The starting design is a nanobody (VHH) that sits across two patches of a bacterial DUF2169 domain-containing protein. All structures and binding outcomes here are predictions, with no laboratory measurements behind them.

Target: MKITLTPVYMDAPLVLERAGDVLTLNGTAYDFTPLPEGATLPRAAVGCDWLASDVARVDGALQLTLILPHGGHAPPRTLFPAPVIDPPDGPVPLPPFSTSVPTPATEDDTDGN

Starting binder: EVQLVESGGGLVQPGRSLTLSCAASGFTSDYYAMGWYRQAPGKQRELVAAIEDDDTYPADSVKGRFTISRDNAKNSIYLQMNSLRPEDTALYYCALRVFDKRGGYYWSTLYWGQGTQVTVSS

Co-folded model of the target and the binder:
Amino acid sequence: MKITLTPVYMDAPLVLERAGDVLTLNGTAYDFTPLPEGATLPRAAVGCDWLASDVARVDGALQLTLILPHGGHAPPRTLFPAPVIDPPDGPVPLPPFSTSVPTPATEDDTDGN
Amino acid sequence: EVQLVESGGGLVQPGRSLTLSCAASGFTSDYYAMGWYRQAPGKQRELVAAIEDDDTYPADSVKGRFTISRDNAKNSIYLQMNSLRPEDTALYYCALRVFDKRGGYYWSTLYWGQGTQVTVSS
Repeated sequence: MKITLTPVYMDAPLVLERAGDVLTLNGTAYDFTPLPEGATLPRAAVGCDWLASDVARVDGALQLTLILPHGGHAPPRTLFPAPVIDPPDGPVPLPPFSTSVPTPATEDDTDGN
Repeated sequence: EVQLVESGGGLVQPGRSLTLSCAASGFTSDYYAMGWYRQAPGKQRELVAAIEDDDTYPADSVKGRFTISRDNAKNSIYLQMNSLRPEDTALYYCALRVFDKRGGYYWSTLYWGQGTQVTVSS
């Protein structure tokens, strides 16, 4: 599975989870198991607001692009995200939404040396 | 039209330094980020470093050796590459991501330069 990410400035984060060929986006599951090798499912037919491409199966692996939401102070690595390749089942880590999220004071008492 | 012009690539010995330059033009948005990618033969293109305003991110593989910087008076970025190794041999691409408002969100477009070759060999 290869998930390409395209950054979009918006006010809602994405929570992504994988179970085989099922992707759950903010609690809504999308099952791509029926998609055969070499086939392409048009973006409009999926009906997912987070999808930024058609979905294809190439060499047995799903390929798709998802919107990567970020806030106004997203770190530079969120603006140039790497594709997510063959993530394990369960929660899929995404680049940080923002650096402006409050940090509890006790985590920074080590002074970073 | 958007244009990215890289320069500064070349052949150097291991342990030496190079500075890459990229000049960007042809866009009007004040909301953009720039970076350097590289692609070695038979490998995927990978992010080397990125910058937005004064915030920088070197990739872990080059942290401590490569530094990205920006000229605020120009839409130009630089990659200072120190302590070069044969593994740094690649085609280096400048990248520009421009954000434009459409339908209440800021959507982004990624632009690429044509690349500049860096070869590190004894």

Numbering runs sequentially along each chain, not by an antibody scheme. The binder's CDR3 lies along target P7 to M10, a mostly strand segment, and hydrogen bonds to its backbone. At the second patch, binder A33, Y37, L47, A50, R97 and L110 surround target F80, while CDR2 also meets target P76, R77 and L79. Each mutant is built on the baseline, the best design so far.

## Mutant 1

Q: Binder Y31 in CDR1 rests on target Y9, and W107 in CDR3 on target V8 and I67. If you try Y31->N + W107->Y, what do you anticipate for binding?

A: A predicted decline, so the baseline stays. N31 has no steady contact, and Y107 keeps V8 but loses I67. The smaller side chains may bury less surface, though neither can be singled out.

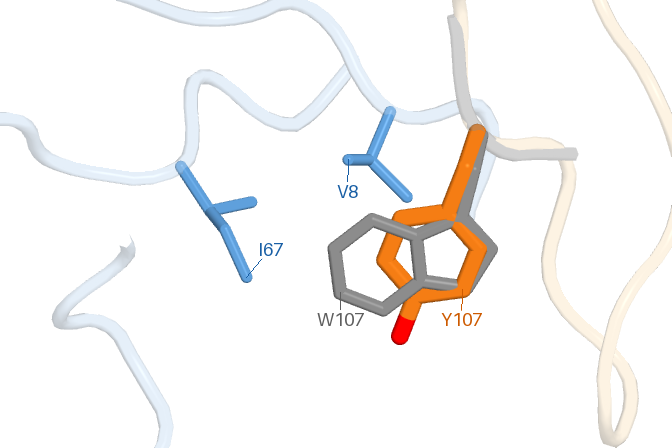
W107->Y beside target V8 and I67, with the old side chain gray, the new one orange and target residues blue. Only one of the repeated predictions is pictured each time, with dashes for its possible hydrogen bonds; the text counts only contacts that most of the models share.

## Mutant 2

Q: In CDR3, R97 touches target P7 and F80 and hydrogen bonds to the L79 backbone. Binder Y106 lies against target Y9, their backbones hydrogen bonded. Is R97->N + Y106->R affinity-enhancing, affinity-reducing or affinity-neutral?

A: Strongly affinity-reducing, as modelled, and discarded. No reliable pose emerges. Asparagine is probably too short to bridge both patches as arginine does, and losing the ring at 106 may add to the cost.

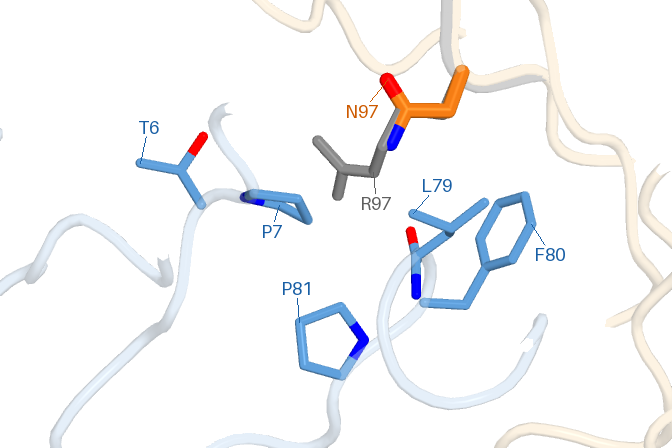
R97->N, laid onto the earlier design's pose, near target P7, L79 and F80.

## Mutant 3

Q: CDR3's S108 hydrogen bonds to the backbone of target P7. Any binding benefit from S108->Q?

A: None. It is a large predicted liability, and serine stays. The binder's placement becomes uncertain, plausibly because glutamine is too long to fit where a small hydroxyl meets the strand.

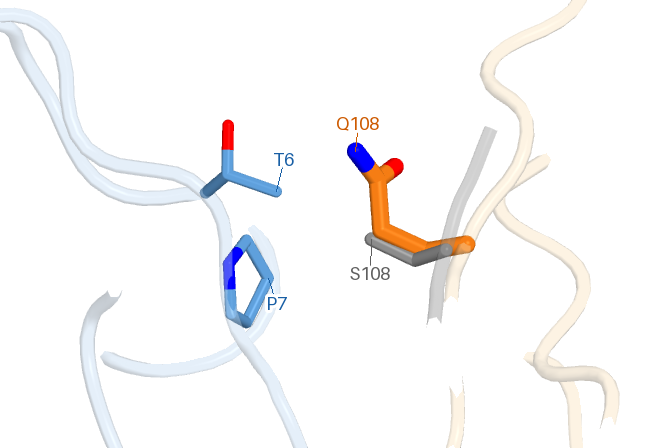
S108->Q beside target T6 and P7.

## Mutant 4

Q: Y57 in CDR2 touches target R77, and binder Y106 pairs with target Y9. What would you expect from Y57->F + Y106->P?

A: Weaker predicted binding, so neither is kept. F57 touches target P76 as well as R77, and binder Y31 gains target H70, but P106 loses steady contact. Proline has no backbone NH and suits strands poorly, making the lost pairing the likelier cause.

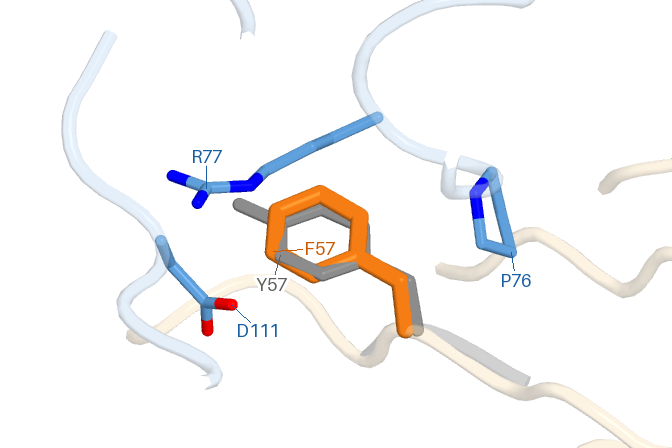
Y57->F with target P76 and R77.

## Mutant 5

Q: M34 in CDR1 only grazes target F80, while F99 in CDR3 sits against target P7, H70 and L79. How would you categorise M34->W + F99->K?

A: Sharply affinity-reducing in the prediction, and rejected. There is no dependable pose to inspect. Lysine may bring a charge into a largely nonpolar site, and tryptophan may crowd the nanobody's core.

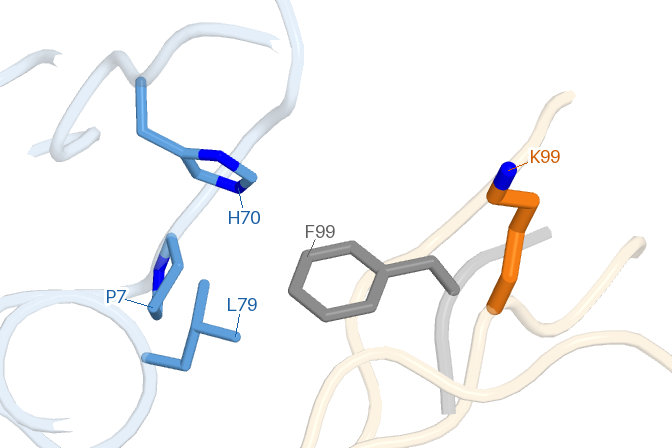
F99->K, superimposed on the earlier design's pose, with target P7, H70 and L79.

## Mutant 6

Q: D55 in CDR2 contacts target P76, and Y105 in CDR3 covers target V8 and M10. Does binding benefit from D55->Y + Y105->G?

A: No, the pair is a computed liability and is dropped. The binding mode is unclear. Tyrosine may be too bulky at 55, or glycine may loosen CDR3.

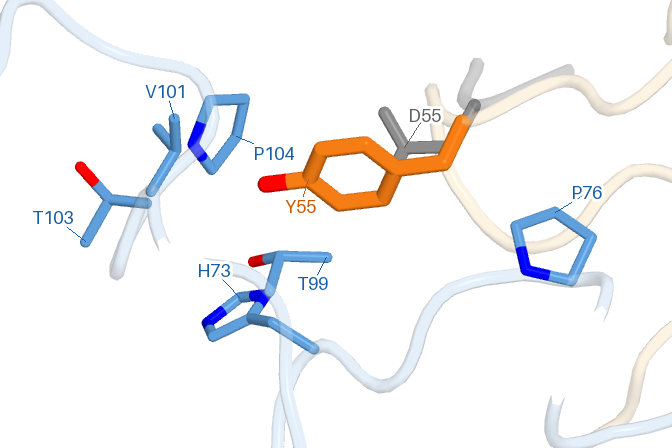
D55->Y among target residues including H73 and P76.

## Mutant 7

Q: Binder Y31 leans on target Y9, and T56 in CDR2 just brushes target P76. What outcome do you anticipate for Y31->S + T56->H?

A: A decline in modelled binding, leaving the baseline unchanged. The mutant cannot be placed reliably, so contacts do not reveal which mutation is responsible.

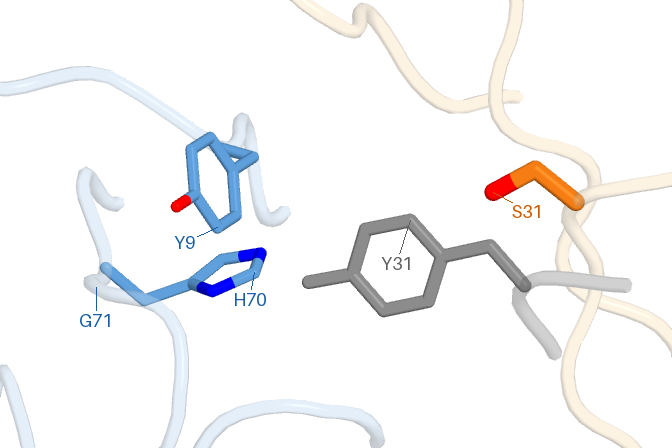
Y31->S near target Y9, H70 and G71.

## Mutant 8

Q: A33 in CDR1 sits against target L79 and F80, and binder D55 against target P76. Does A33->S + D55->E enhance, reduce or preserve affinity?

A: It greatly reduces predicted affinity and is set aside. The pose is unresolved. A hydroxyl may be unwelcome against two nonpolar side chains, though the longer acid at 55 could also matter.

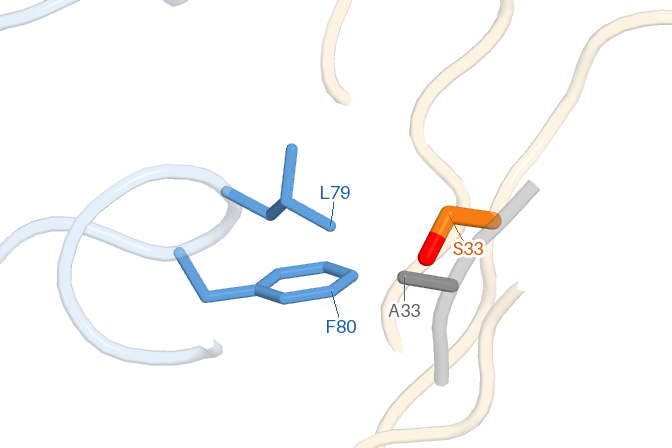
A33->S beside target L79 and F80.

## Mutant 9

Q: Binder F99 contacts target P7, H70 and L79. Any gain from F99->Y?

A: Yes, a predicted benefit, and this becomes the baseline. Y99 keeps P7 and H70, trades L79 for target Y9, and hydrogen bonds to H70. Binder Y57 also gains target P76. The hydroxyl likely adds a polar anchor while the ring goes on packing.

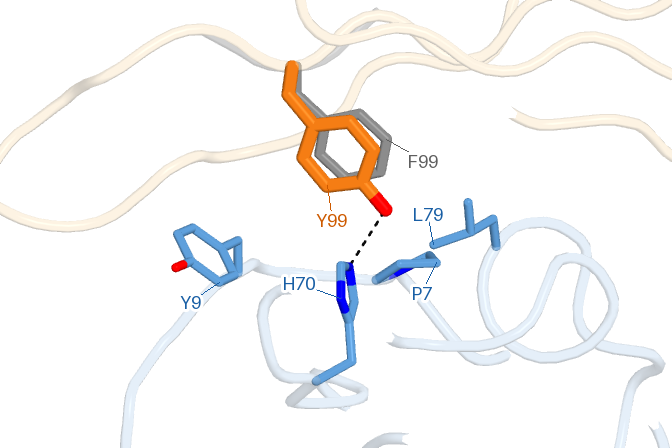
F99->Y with target P7, Y9, H70 and L79.

## Mutant 10

Q: E52 in CDR2 touches target L79, while binder Y99 meets target P7 and Y9 and bonds to H70. What do you expect from E52->S + Y99->F?

A: A computed decline, so E52 and Y99 remain. S52 touches target P76 instead of L79, and F99 returns to its earlier contacts. Losing the H70 hydrogen bond probably contributes, while serine's share is unknown.

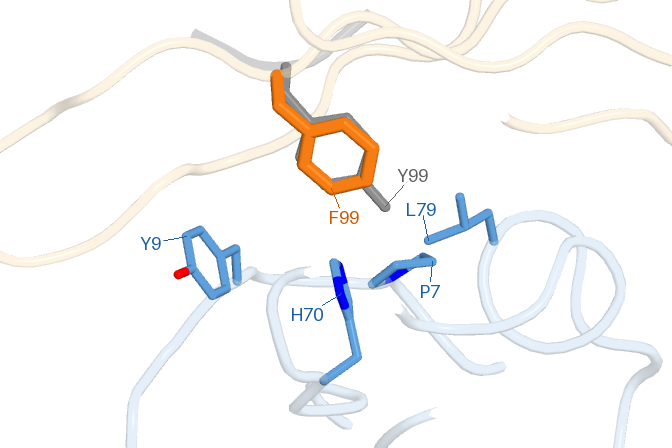
Y99->F with target P7, Y9, H70 and L79.

## Mutant 11

Q: Binder Y106 holds target Y9 through packing and a backbone hydrogen bond. Which category fits Y106->F?

A: Affinity-neutral, by prediction, and not adopted. F106 preserves both interactions, suggesting that this hydroxyl is dispensable.

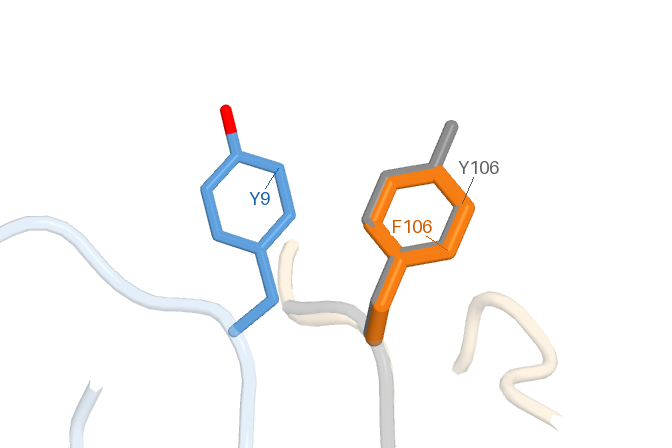
Y106->F beside target Y9.

## Mutant 12

Q: A95, at the base of CDR3, scarcely reaches target F80. Any binding benefit from A95->M?

A: None. It is a major modelled liability, so alanine stays. No trustworthy pose results. Methionine may intrude on the space that F80 occupies.

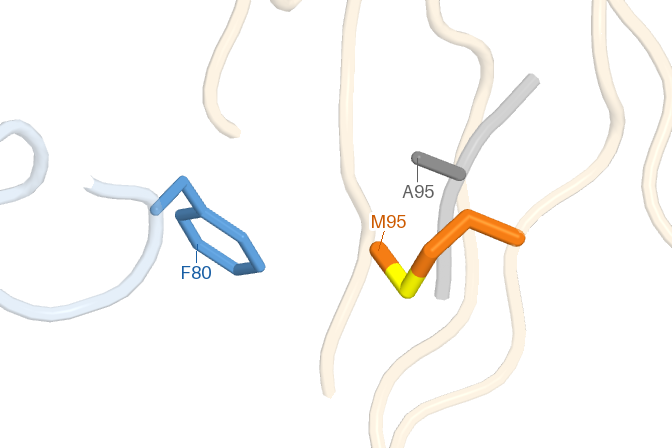
A95->M near target F80.

## Mutant 13

Q: Binder Y105 now rests on target M10, and W107 on target V8 and I67. If you try Y105->L + W107->R, what happens?

A: Essentially no change in predicted binding, and the baseline holds. L105 shifts to V8, while R107 only skims target P7, V8 and I67. Either tryptophan's packing is not essential or leucine compensates for it.

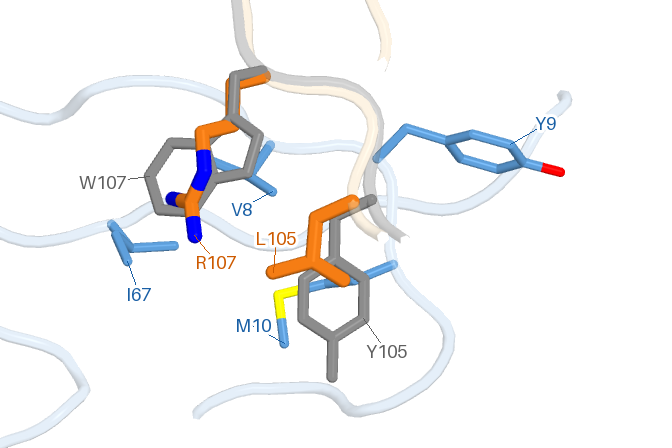
Y105->L + W107->R with target V8, Y9, M10 and I67.

## Mutant 14

Q: Binder M34 has marginal contact with target F80, and Y105 lies on target M10. How would you classify M34->V + Y105->W?

A: Affinity-neutral as computed, so neither is carried forward. V34 still only grazes F80, and W105 keeps M10. Both positions seem to tolerate these hydrophobic replacements.

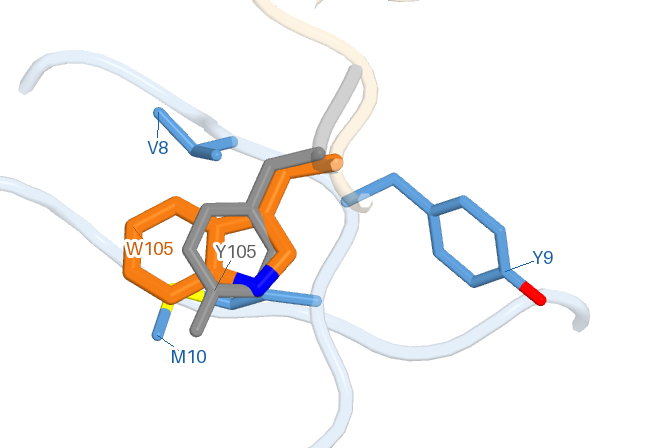
Y105->W beside target V8, Y9 and M10.

## Mutant 15

Q: G35 in CDR1 lies just within reach of target F80. Does G35->D help binding?

A: No, it is a severe predicted liability, and glycine stays. The complex has no well-defined pose. Aspartate probably pushes both bulk and charge into the nonpolar pocket around F80.

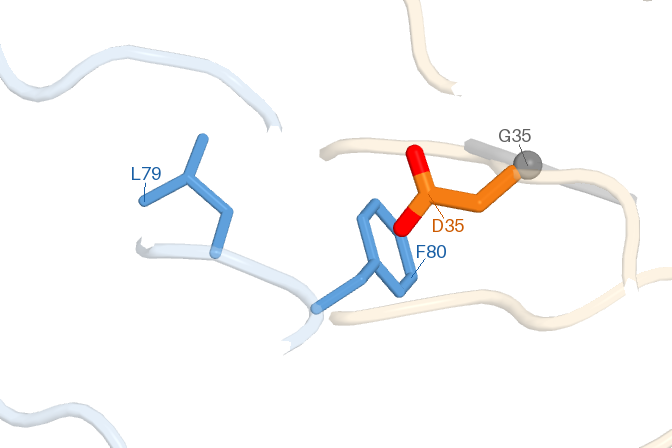
G35->D, overlaid on the earlier design's pose, near target L79 and F80.

## Mutant 16

Q: In this baseline, binder Y31 has no steady target contact, and Y105 touches target M10. What do you anticipate from Y31->F + Y105->N?

A: A predicted improvement, and both join the baseline. F31 settles against target Y9, while N105 retains M10. The regained aromatic contact is a plausible reason, but neither mutation is tested alone.

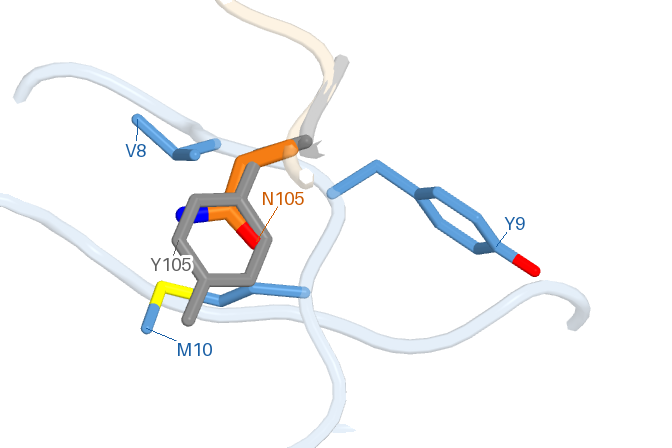
Y105->N beside target V8, Y9 and M10.

## Mutant 17

Q: Binder E52 touches target L79, while R97 spans target P7 and F80 and bonds to the L79 backbone. Is E52->I + R97->V enhancing, reducing or neutral?

A: Heavily affinity-reducing, as modelled, and discarded. Its placement is uncertain. Valine has neither arginine's reach nor its side-chain hydrogen bond donors, which fits mutant 2, although both mutants carry a second mutation.

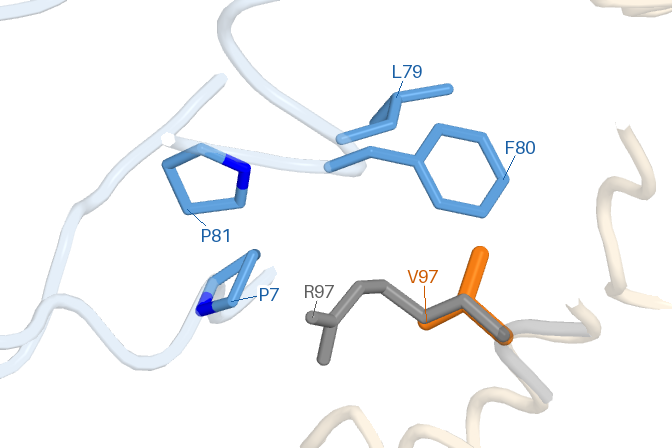
R97->V with target P7, L79, F80 and P81.

## Mutant 18

Q: Binder A33 contacts target L79 and F80. Any benefit from A33->Y?

A: None. It is a predicted liability, and the baseline stands. Y33 keeps both contacts, and binder S108 gains a backbone hydrogen bond with target P7. However, binder D55, Y57 and R97 lose their packing against target P76, R77 and F80, respectively. The larger ring may displace its neighbours.

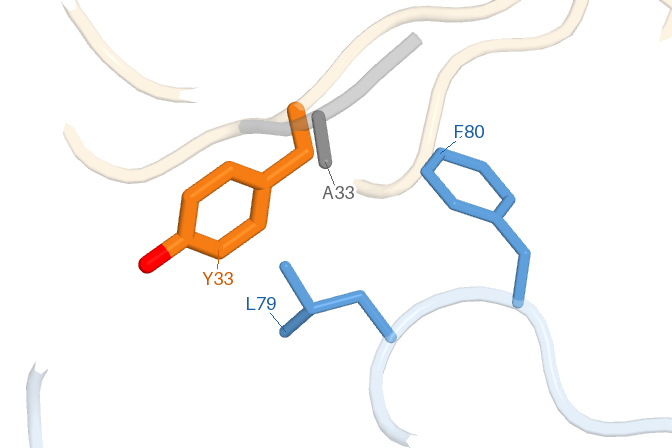
A33->Y beside target L79 and F80.

## Mutant 19

Q: Binder A33 meets target L79 and F80, and binder E52 also touches L79. What would you expect from A33->Y + E52->T?

A: An improvement in computed binding, making this the baseline. Y33 covers L79 and F80, T52 touches target P76 and L79, and binder D54 gains a hydrogen bond to target H73. Only E52->T separates this from mutant 18, so the shorter threonine may make room for the ring. Its effect without Y33 is untested.

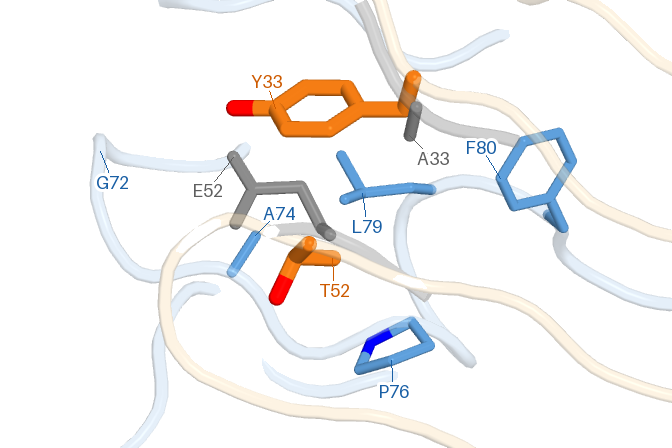
A33->Y + E52->T with target G72, A74, P76, L79 and F80.

## The resulting design

The best design overall is mutant 19, which carries Y31->F + A33->Y + E52->T + F99->Y + Y105->N. It is predicted to bind far better than the start, with a confidently modelled interface.

Final binder: EVQLVESGGGLVQPGRSLTLSCAASGFTSDFYYMGWYRQAPGKQRELVAAITDDDTYPADSVKGRFTISRDNAKNSIYLQMNSLRPEDTALYYCALRVYDKRGGNYWSTLYWGQGTQVTVSS

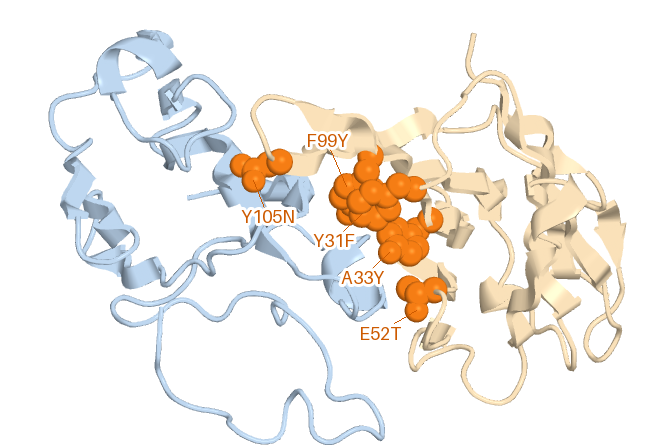
The whole final complex, with the target pale blue, the binder pale orange and side chains that differ from the start as orange spheres.

Around target F80, the predictions favor a largely nonpolar pocket formed by binder Y33, Y37, L47, A50 and L110, with small residues at 35 and 95. Binder R97 links this patch to target P7 and bonds to the L79 backbone. Tyrosine at 33 is favored alongside threonine at 52, but not glutamate. Nearby, CDR2 covers target P76, and its D54 bonds to target H73.

Along the target strand, they favor a small serine at binder 108, an intact backbone pairing at 106, and a tyrosine at 99 that bonds to target H70. Phenylalanine at 31 does well together with asparagine at 105, a position that accepts varied side chains.

The predictions argue most clearly against charge or bulk at binder 35 and 95 and a longer side chain at 108. On the less certain evidence of paired mutations, they also discourage replacing R97, or using proline at 106, lysine at 99, glycine at 105, or small polar residues at 31 and 33.